# Substitutions in a nanobody directed against a Campylobacter phage tail protein

The target was a phage tail protein from an unclassified Campylobacter, and the sequence used may represent a single domain. The site lay mainly on strands, taking in target residues Asn8 to Leu12, Leu38, Ala39, His109 and Phe111, along with a loop bearing target Ser80 and Val82.

Target sequence: MATQRVKNISYLARVELDLSEAEVSGDIFIIPSGAEILALNVEVAEAGDAGLKIDLGLNDSAEFFANDLTIDILGNHASSVVTTSTKESLINYTLSTNATQGKLIFRLHYFLPSEILAEY

Starting nanobody (VHH): EVQLVESGGGLVQPGGSLRLSCAASGVTSSNQFWGWFRQAPGKGREFVATHEYIDGDGRTNYADSVKGRFTISRDNAGNSVYLQMNSLRAEDTAVYYCLFGQYYGDGYGEGDLYWGQGTQVTVSS

Predicted structure:
Amino acid sequence: MATQRVKNISYLARVELDLSEAEVSGDIFIIPSGAEILALNVEVAEAGDAGLKIDLGLNDSAEFFANDLTIDILGNHASSVVTTSTKESLINYTLSTNATQGKLIFRLHYFLPSEILAEY
Amino acid sequence: EVQLVESGGGLVQPGGSLRLSCAASGVTSSNQFWGWFRQAPGKGREFVATHEYIDGDGRTNYADSVKGRFTISRDNAGNSVYLQMNSLRAEDTAVYYCLFGQYYGDGYGEGDLYWGQGTQVTVSS
Repeated sequence: MATQRVKNISYLARVELDLSEAEVSGDIFIIPSGAEILALNVEVAEAGDAGLKIDLGLNDSAEFFANDLTIDILGNHASSVVTTSTKESLINYTLSTNATQGKLIFRLHYFLPSEILAEY
Repeated sequence: EVQLVESGGGLVQPGGSLRLSCAASGVTSSNQFWGWFRQAPGKGREFVATHEYIDGDGRTNYADSVKGRFTISRDNAGNSVYLQMNSLRAEDTAVYYCLFGQYYGDGYGEGDLYWGQGTQVTVSS
């Protein structure tokens, strides 16, 4: 049996959110249909207001990736959800309340299966 | 072209340790995303650990189920990734797959992603 090389086009994307100017909710990433999401994380680069939390959602499911992540302390959160999008989709956030300070960095890693390597 | 070779799997008793290795040949960028994913029989692929090294910044992330027991590390040359697995449990039994992505420019945007063939880990008394 010949070993098939599997090469996939992948994307590593980064978005910054200044919490002092942020809406309570918003879209972070647009991903195409068929994307396999491998990693989504949020870095707290500057601490948000005391007690501030964030949800990470997919389309109308506001907590799909994460619920009530604390963002008032520097650090990183990673979602453990691995999924395949079935349509062009929005990855979004929802804050627990209006924010006045802080900075977040969102990082997304997904891939699209290669057509060249789809079948043996 | 990149090729990945996984090794280090095997049979181990509960509470034991294993170290998985994944070596990449044909690497062309220092902006890299490494991962370990696993798949138990009859289940979907599960995230285990990732090591992102983009624009000189290294970050690691772990699934809650392995945090504190597993450690991902990358060699200085950026050609290998390791998974040190301690305090192994029966539920860690799975085929473990290495993932490698490389990216260009400032490290963000389109890149190439490769999966390894997998190595079996079995935790059984």

All structures and binding effects described here were computed and would need to be confirmed by experiment. Numbering runs sequentially along each chain and follows no antibody scheme. Target residues are labelled as such, and all others belong to the binder. Each mutant was built from, and compared with, the best design so far.

## p.Phe33Ile/p.Leu113Tyr

In silico, p.Phe33Ile/p.Leu113Tyr raised affinity for the target. In CDR1, Ile33 lay against target His109, as phenylalanine had. In CDR3, Tyr113 kept the leucine's contacts with target Ser10, Leu38 and Phe111 but lost its backbone hydrogen bond to target Asn8. Elsewhere, framework Phe47 gained a backbone hydrogen bond with target Ser80, and Glu52 bonded to target His109. Neither substitution could be credited alone, and both were carried forward.

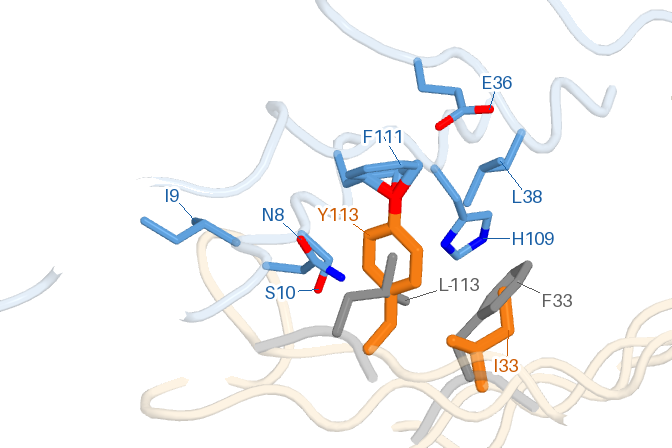
The p.Phe33Ile/p.Leu113Tyr substitutions near target Ser10, Leu38, His109 and Phe111, with old side chains in gray, new ones in orange and target residues in blue. Each close-up shows one of several predicted models, with close polar atoms joined by dashes; the discussion ignores those that don't recur across predictions.

## p.Leu99His/p.Tyr108Asp

What p.Leu99His/p.Tyr108Asp produced was weaker predicted binding. Within CDR3, His99 met target Leu38 more fully than leucine had, but Asp108 only grazed target Leu12 and Ala13, whereas tyrosine had rested on target Leu12 and Arg14. The hydrogen bond from Glu52 to target His109 also disappeared. A short, charged group may have been a poor replacement for a ring beside a leucine. The pair was dropped.

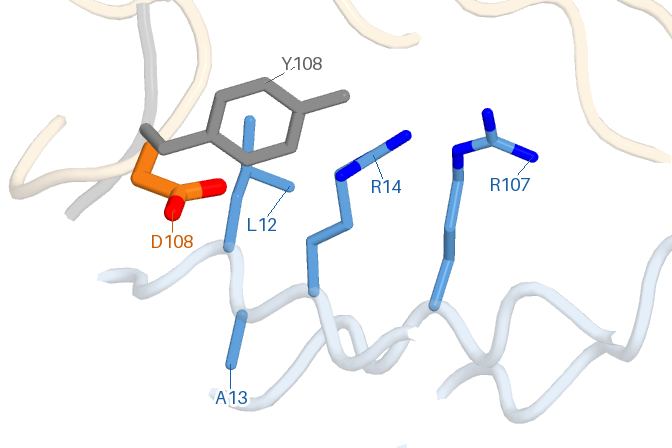
The p.Tyr108Asp substitution beside target Leu12, Ala13, Arg14 and Arg107.

## p.Gly111Ser

Following p.Gly111Ser, predicted binding was greatly reduced. Gly111 in CDR3 had paired its backbone with that of target Ser10, and the serine mutant could not be placed reliably on the target. Glycine may have allowed a backbone shape suited to this strand, and it was retained.

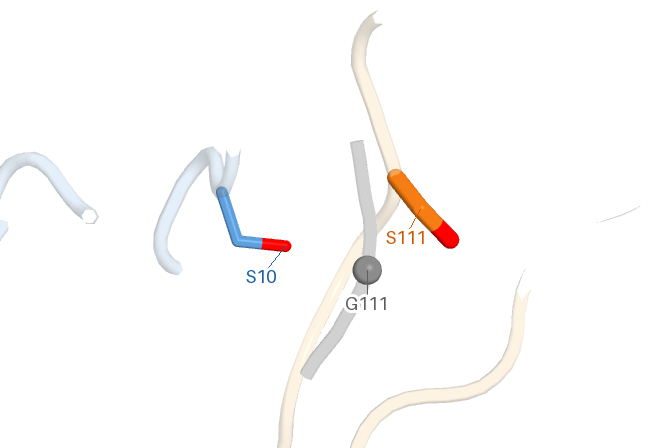
The p.Gly111Ser substitution beside target Ser10.

## p.Leu99Tyr/p.Gly109Lys

Adding p.Leu99Tyr/p.Gly109Lys was predicted to make binding much tighter. Leu99 had only brushed target Leu38, whereas Tyr99 packed against target Leu38 and His109 and hydrogen-bonded to the histidine, which lost its bond to Glu52. Lys109 in CDR3 preserved the glycine's backbone hydrogen bond with target Leu12. The contacts pointed to the tyrosine, although a contribution from the lysine could not be excluded. Both were carried forward.

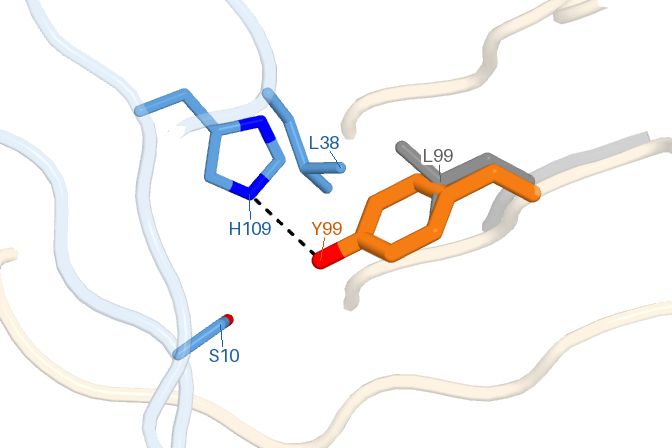
The p.Leu99Tyr substitution among target Ser10, Leu38 and His109.

## p.Ile33Trp

In silico, p.Ile33Trp raised affinity. The tryptophan kept the isoleucine's contacts with target Leu12 and His109 and also reached target Ala39, while Ile54 in CDR2 regained contact with target Leu12. The broad indole ring probably covered this largely nonpolar patch more completely. This mutant became the best design so far.

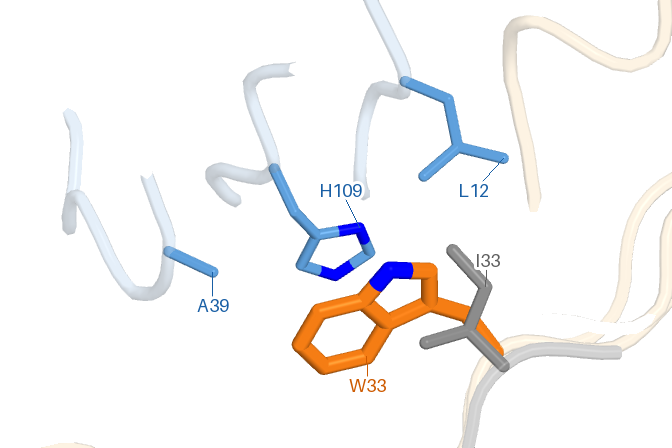
The p.Ile33Trp substitution with target Leu12, Ala39 and His109.

## p.Tyr108Phe/p.Tyr113Phe

The pair p.Tyr108Phe/p.Tyr113Phe produced much weaker predicted binding. Phe108 sat more fully against target Leu12 than tyrosine had, and Phe113 kept the contacts that Tyr113 now made with target Asn8, Ile9, Ser10 and Phe111. The contacts therefore did not explain the loss. At least one of the hydroxyl groups apparently mattered, and both tyrosines were kept.

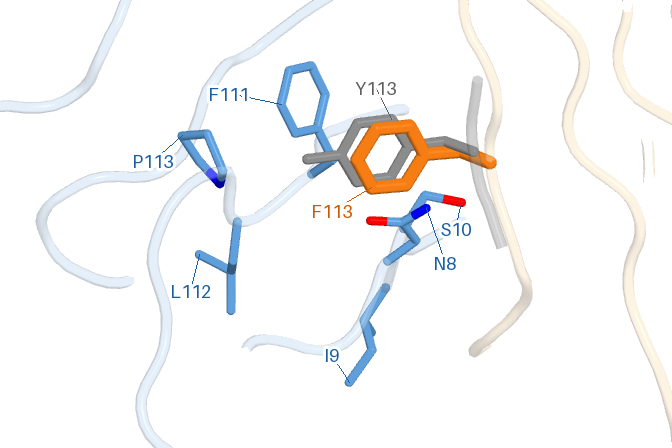
The p.Tyr113Phe substitution near target Asn8, Ile9, Ser10 and Phe111.

## p.Thr50Asp/p.Tyr113Leu

Following p.Thr50Asp/p.Tyr113Leu, modelled binding was sharply reduced. Thr50 in CDR2 had made no stable contact, and aspartate merely skimmed target Ala39 and Asn41. Leu113 formed a backbone hydrogen bond with target Asn8 and touched target Leu38 and Phe111, but gave up the ring's packing along target Asn8 to Ser10. Tyr99 also lost its bond to target His109. A new salt bridge from Arg45 to target Glu36 evidently did not compensate, and the mutant was discarded.

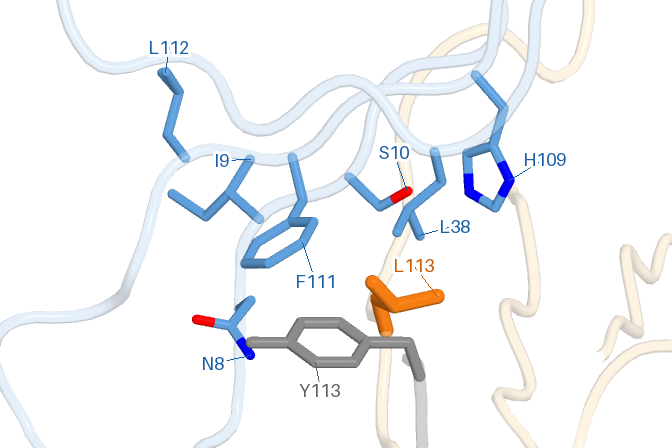
The p.Tyr113Leu substitution near target Asn8, Ser10, Leu38 and Phe111.

## p.Thr50Leu/p.Tyr99Leu

Adding p.Thr50Leu/p.Tyr99Leu was predicted to make binding weaker. Leu50 gained only marginal contact with target Ala39 and Asn41. Leu99 scarcely reached target Leu38 and lost the tyrosine's packing and hydrogen bond with target His109. The bonds from Tyr103 to target Ser10 and from Lys109 to target Leu12 also went. Glu52 bonded to target His109 again, perhaps softening the loss. Neither substitution was kept.

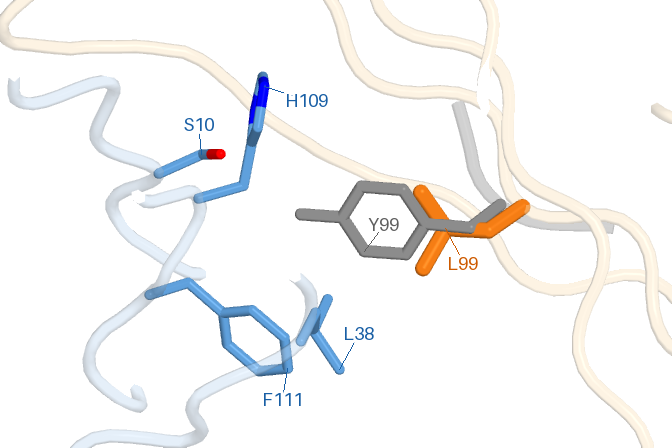
The p.Tyr99Leu substitution among target Ser10, Leu38, His109 and Phe111.

## p.Tyr99Phe

In silico, p.Tyr99Phe lowered affinity greatly. Phenylalanine still lay against target Leu38 and His109 but could not hydrogen-bond to the histidine. Because only the hydroxyl had been removed, the result suggested that this bond supplied much of the tyrosine's value. Tyr99 stayed.

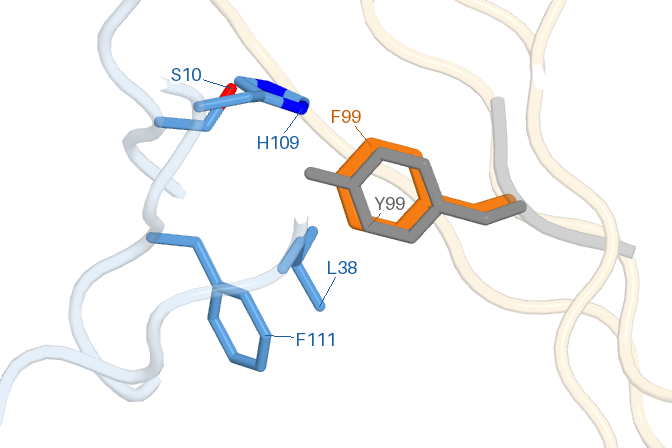
The p.Tyr99Phe substitution with target Ser10, Leu38, His109 and Phe111.

## p.Gly111Trp/p.Tyr113Ile

What p.Gly111Trp/p.Tyr113Ile produced was weaker computed binding. Trp111 leaned on target Leu12 but lacked the glycine's backbone bond to target Ser10, and Ile113 kept the tyrosine's partners except target Ile9. Hydrogen bonds from Tyr103 to target Ser10 and from Lys109 to target Leu12 were also lost, suggesting a looser pairing with the strand. Since this pair cost less than serine at 111 had in an earlier design, bulk alone did not explain the preference for glycine. The mutant was set aside.

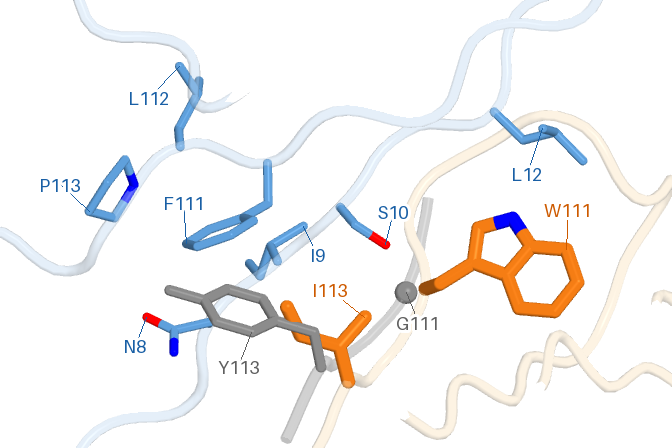
The p.Gly111Trp/p.Tyr113Ile substitutions near target Asn8, Ser10, Leu12 and Phe111.

## p.Glu110Gly/p.Gly111Ser

Following p.Glu110Gly/p.Gly111Ser, predicted binding fell steeply. Glu110 in CDR3 had rested on target Tyr11, next to the backbone bond between Gly111 and target Ser10, and the mutant had no dependable binding arrangement. Serine at 111 had done the same alone, so the effect of Gly110 remained unclear. Neither was adopted.

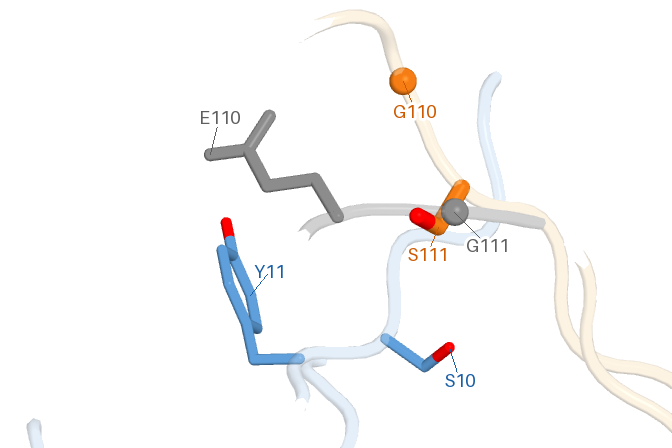
The p.Glu110Gly/p.Gly111Ser mutant laid onto the earlier design's pose, beside target Ser10 and Tyr11.

## p.Glu110Trp

Adding p.Glu110Trp was predicted to make binding much weaker. Glutamate had contacted target Tyr11, but with tryptophan the complex was too uncertain for new contacts to be assigned. The large ring may have disturbed the stretch of CDR3 that ran along the target strand. Glu110 was retained.

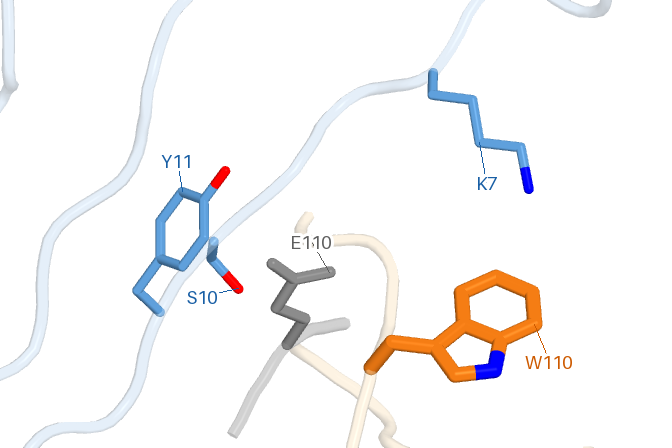
The p.Glu110Trp mutant superimposed on the earlier design's pose, with target Lys7, Ser10 and Tyr11.

## p.Tyr113Ile

In silico, p.Tyr113Ile lowered affinity. Isoleucine gained a backbone hydrogen bond with target Asn8 but lost contact with target Ile9. Arg45 engaged target Glu36, Val82 and Thr84, while framework Phe37 left target Leu38 and Val82, and Tyr99 lost its bond to target His109. Position 113 thus appeared to influence how the wider interface was seated. The substitution was rejected.

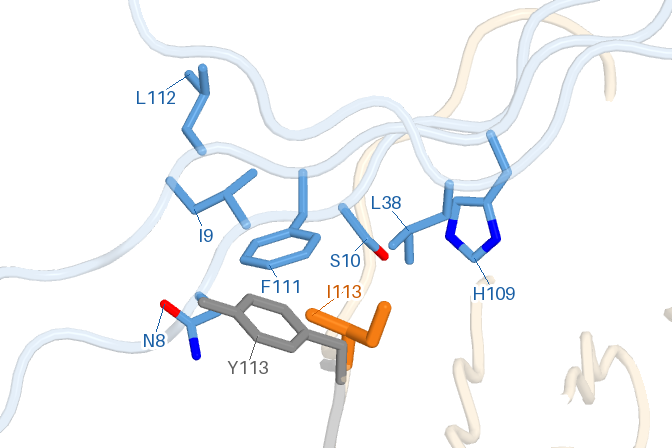
The p.Tyr113Ile substitution near target Asn8, Ile9, Ser10 and Phe111.

## p.Tyr103Arg/p.Tyr113Thr

The pair p.Tyr103Arg/p.Tyr113Thr produced far weaker predicted binding. Tyr103 in CDR3 had hydrogen-bonded to target Ser10 and touched target Leu12, while Tyr113 had covered target Asn8 to Ser10 and Phe111. No trustworthy complex emerged for the mutant. Removing both rings plausibly left too little packing along the strand, and the pair was dropped.

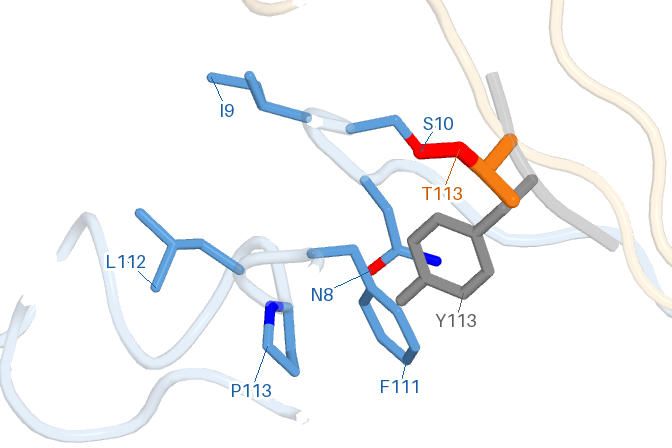
The p.Tyr113Thr substitution with target Asn8, Ile9, Ser10 and Phe111.

## p.Trp33Phe/p.Tyr99Leu

Following p.Trp33Phe/p.Tyr99Leu, modelled binding was greatly reduced. Phe33 still touched target His109 but no longer reached target Leu12 or Ala39, and Leu99 kept target Leu38 but lost target His109. The binder shifted, and the bonds from Tyr103 to target Ser10 and from Lys109 to target Leu12 were lost. The two larger side chains had probably helped hold it in position, and both stayed.

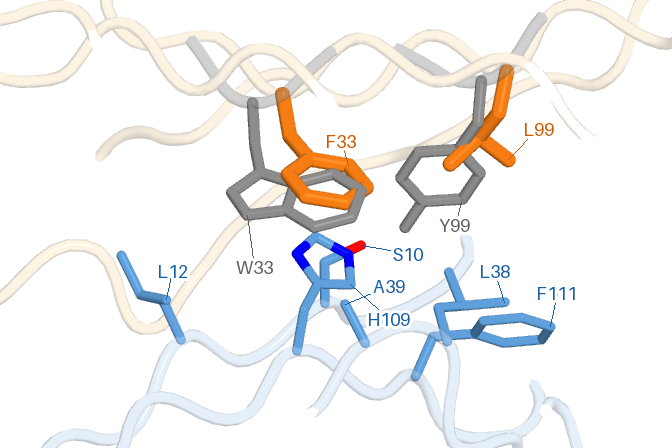
The p.Trp33Phe/p.Tyr99Leu substitutions among target Leu12, Leu38, Ala39 and His109.

## p.Tyr113Trp

Adding p.Tyr113Trp was predicted to make binding much weaker. The indole kept target Ser10 and Phe111 but exchanged target Asn8 and Ile9 for target Leu38 and Tyr110. Arg45 again engaged target Glu36, Val82 and Thr84, while Trp33 lost target Ala39, Phe37 lost target Val82 and Tyr103 lost its bond to target Ser10. The larger ring seemed to fit only at the expense of other contacts, and it was not adopted.

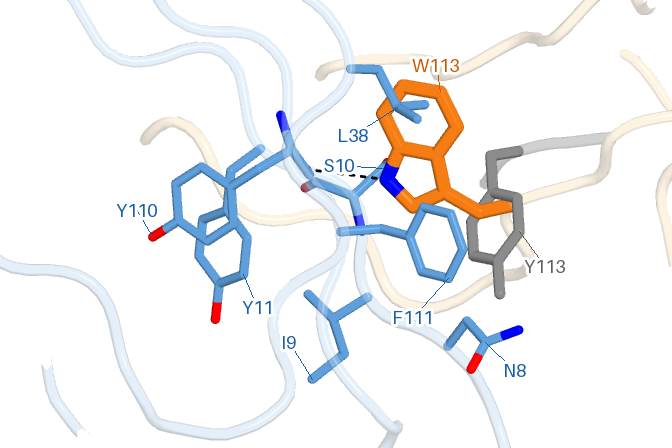
The p.Tyr113Trp substitution near target Asn8, Ile9, Ser10, Leu38, Tyr110 and Phe111.

## p.Tyr108Gly/p.Glu110Asn

In silico, p.Tyr108Gly/p.Glu110Asn lowered affinity. Position 108 made only glancing contact with target Leu12 before and after, and Asn110 rested on target Tyr11 as glutamate had, so the contacts offered no explanation. Greater loop flexibility or the loss of charge may have contributed. The pair was not carried forward.

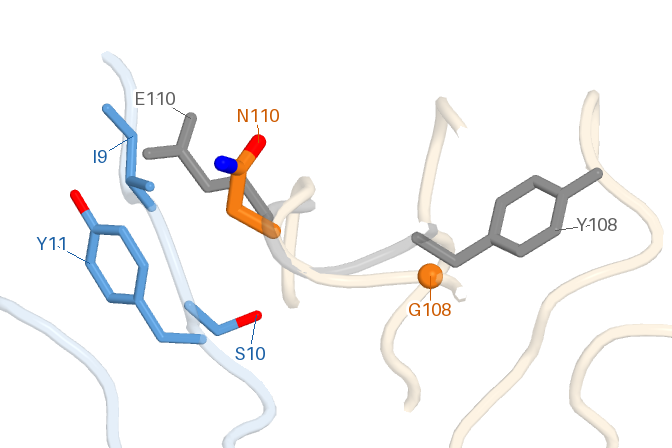
The p.Tyr108Gly/p.Glu110Asn substitutions with target Ile9, Ser10 and Tyr11.

## p.Phe33Trp/p.Leu99Tyr/p.Gly109Lys/p.Leu113Tyr

The best design overall differed from the starting nanobody by p.Phe33Trp/p.Leu99Tyr/p.Gly109Lys/p.Leu113Tyr and was predicted to bind much more tightly.

Final sequence: EVQLVESGGGLVQPGGSLRLSCAASGVTSSNQWWGWFRQAPGKGREFVATHEYIDGDGRTNYADSVKGRFTISRDNAGNSVYLQMNSLRAEDTAVYYCYFGQYYGDGYKEGDYYWGQGTQVTVSS

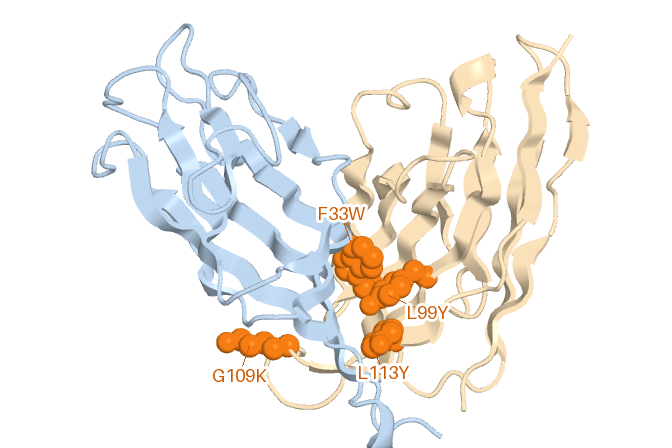
The whole final complex, with the target in pale blue, the binder in pale orange and the side chains that differ from the start as orange spheres.

The predictions favored a binder that combined backbone pairing along a target strand with aromatic packing around target Leu38, His109 and Phe111. The pairing joined binder positions 109 and 111 to target Leu12 and Ser10. It fared best with glycine at 111 and glutamate at 110, with Tyr103 bonding to the same strand. Framework Phe37, Phe47 and Trp115, and a salt bridge from Arg59 to target Glu43, extended the modelled interface but were never varied.

Among the side chains tried, the predictions favored tryptophan at 33 to span target Leu12, Ala39 and His109, tyrosine at 99 to offer target His109 both a ring and a hydroxyl, and tyrosine at 113 to lie across target Asn8 to Ser10 and Phe111. They argued against serine at 111, tryptophan at 110, removal of the hydroxyl at 99, and either a smaller aliphatic group or a larger ring at 113, even where the substitution created a new salt bridge elsewhere.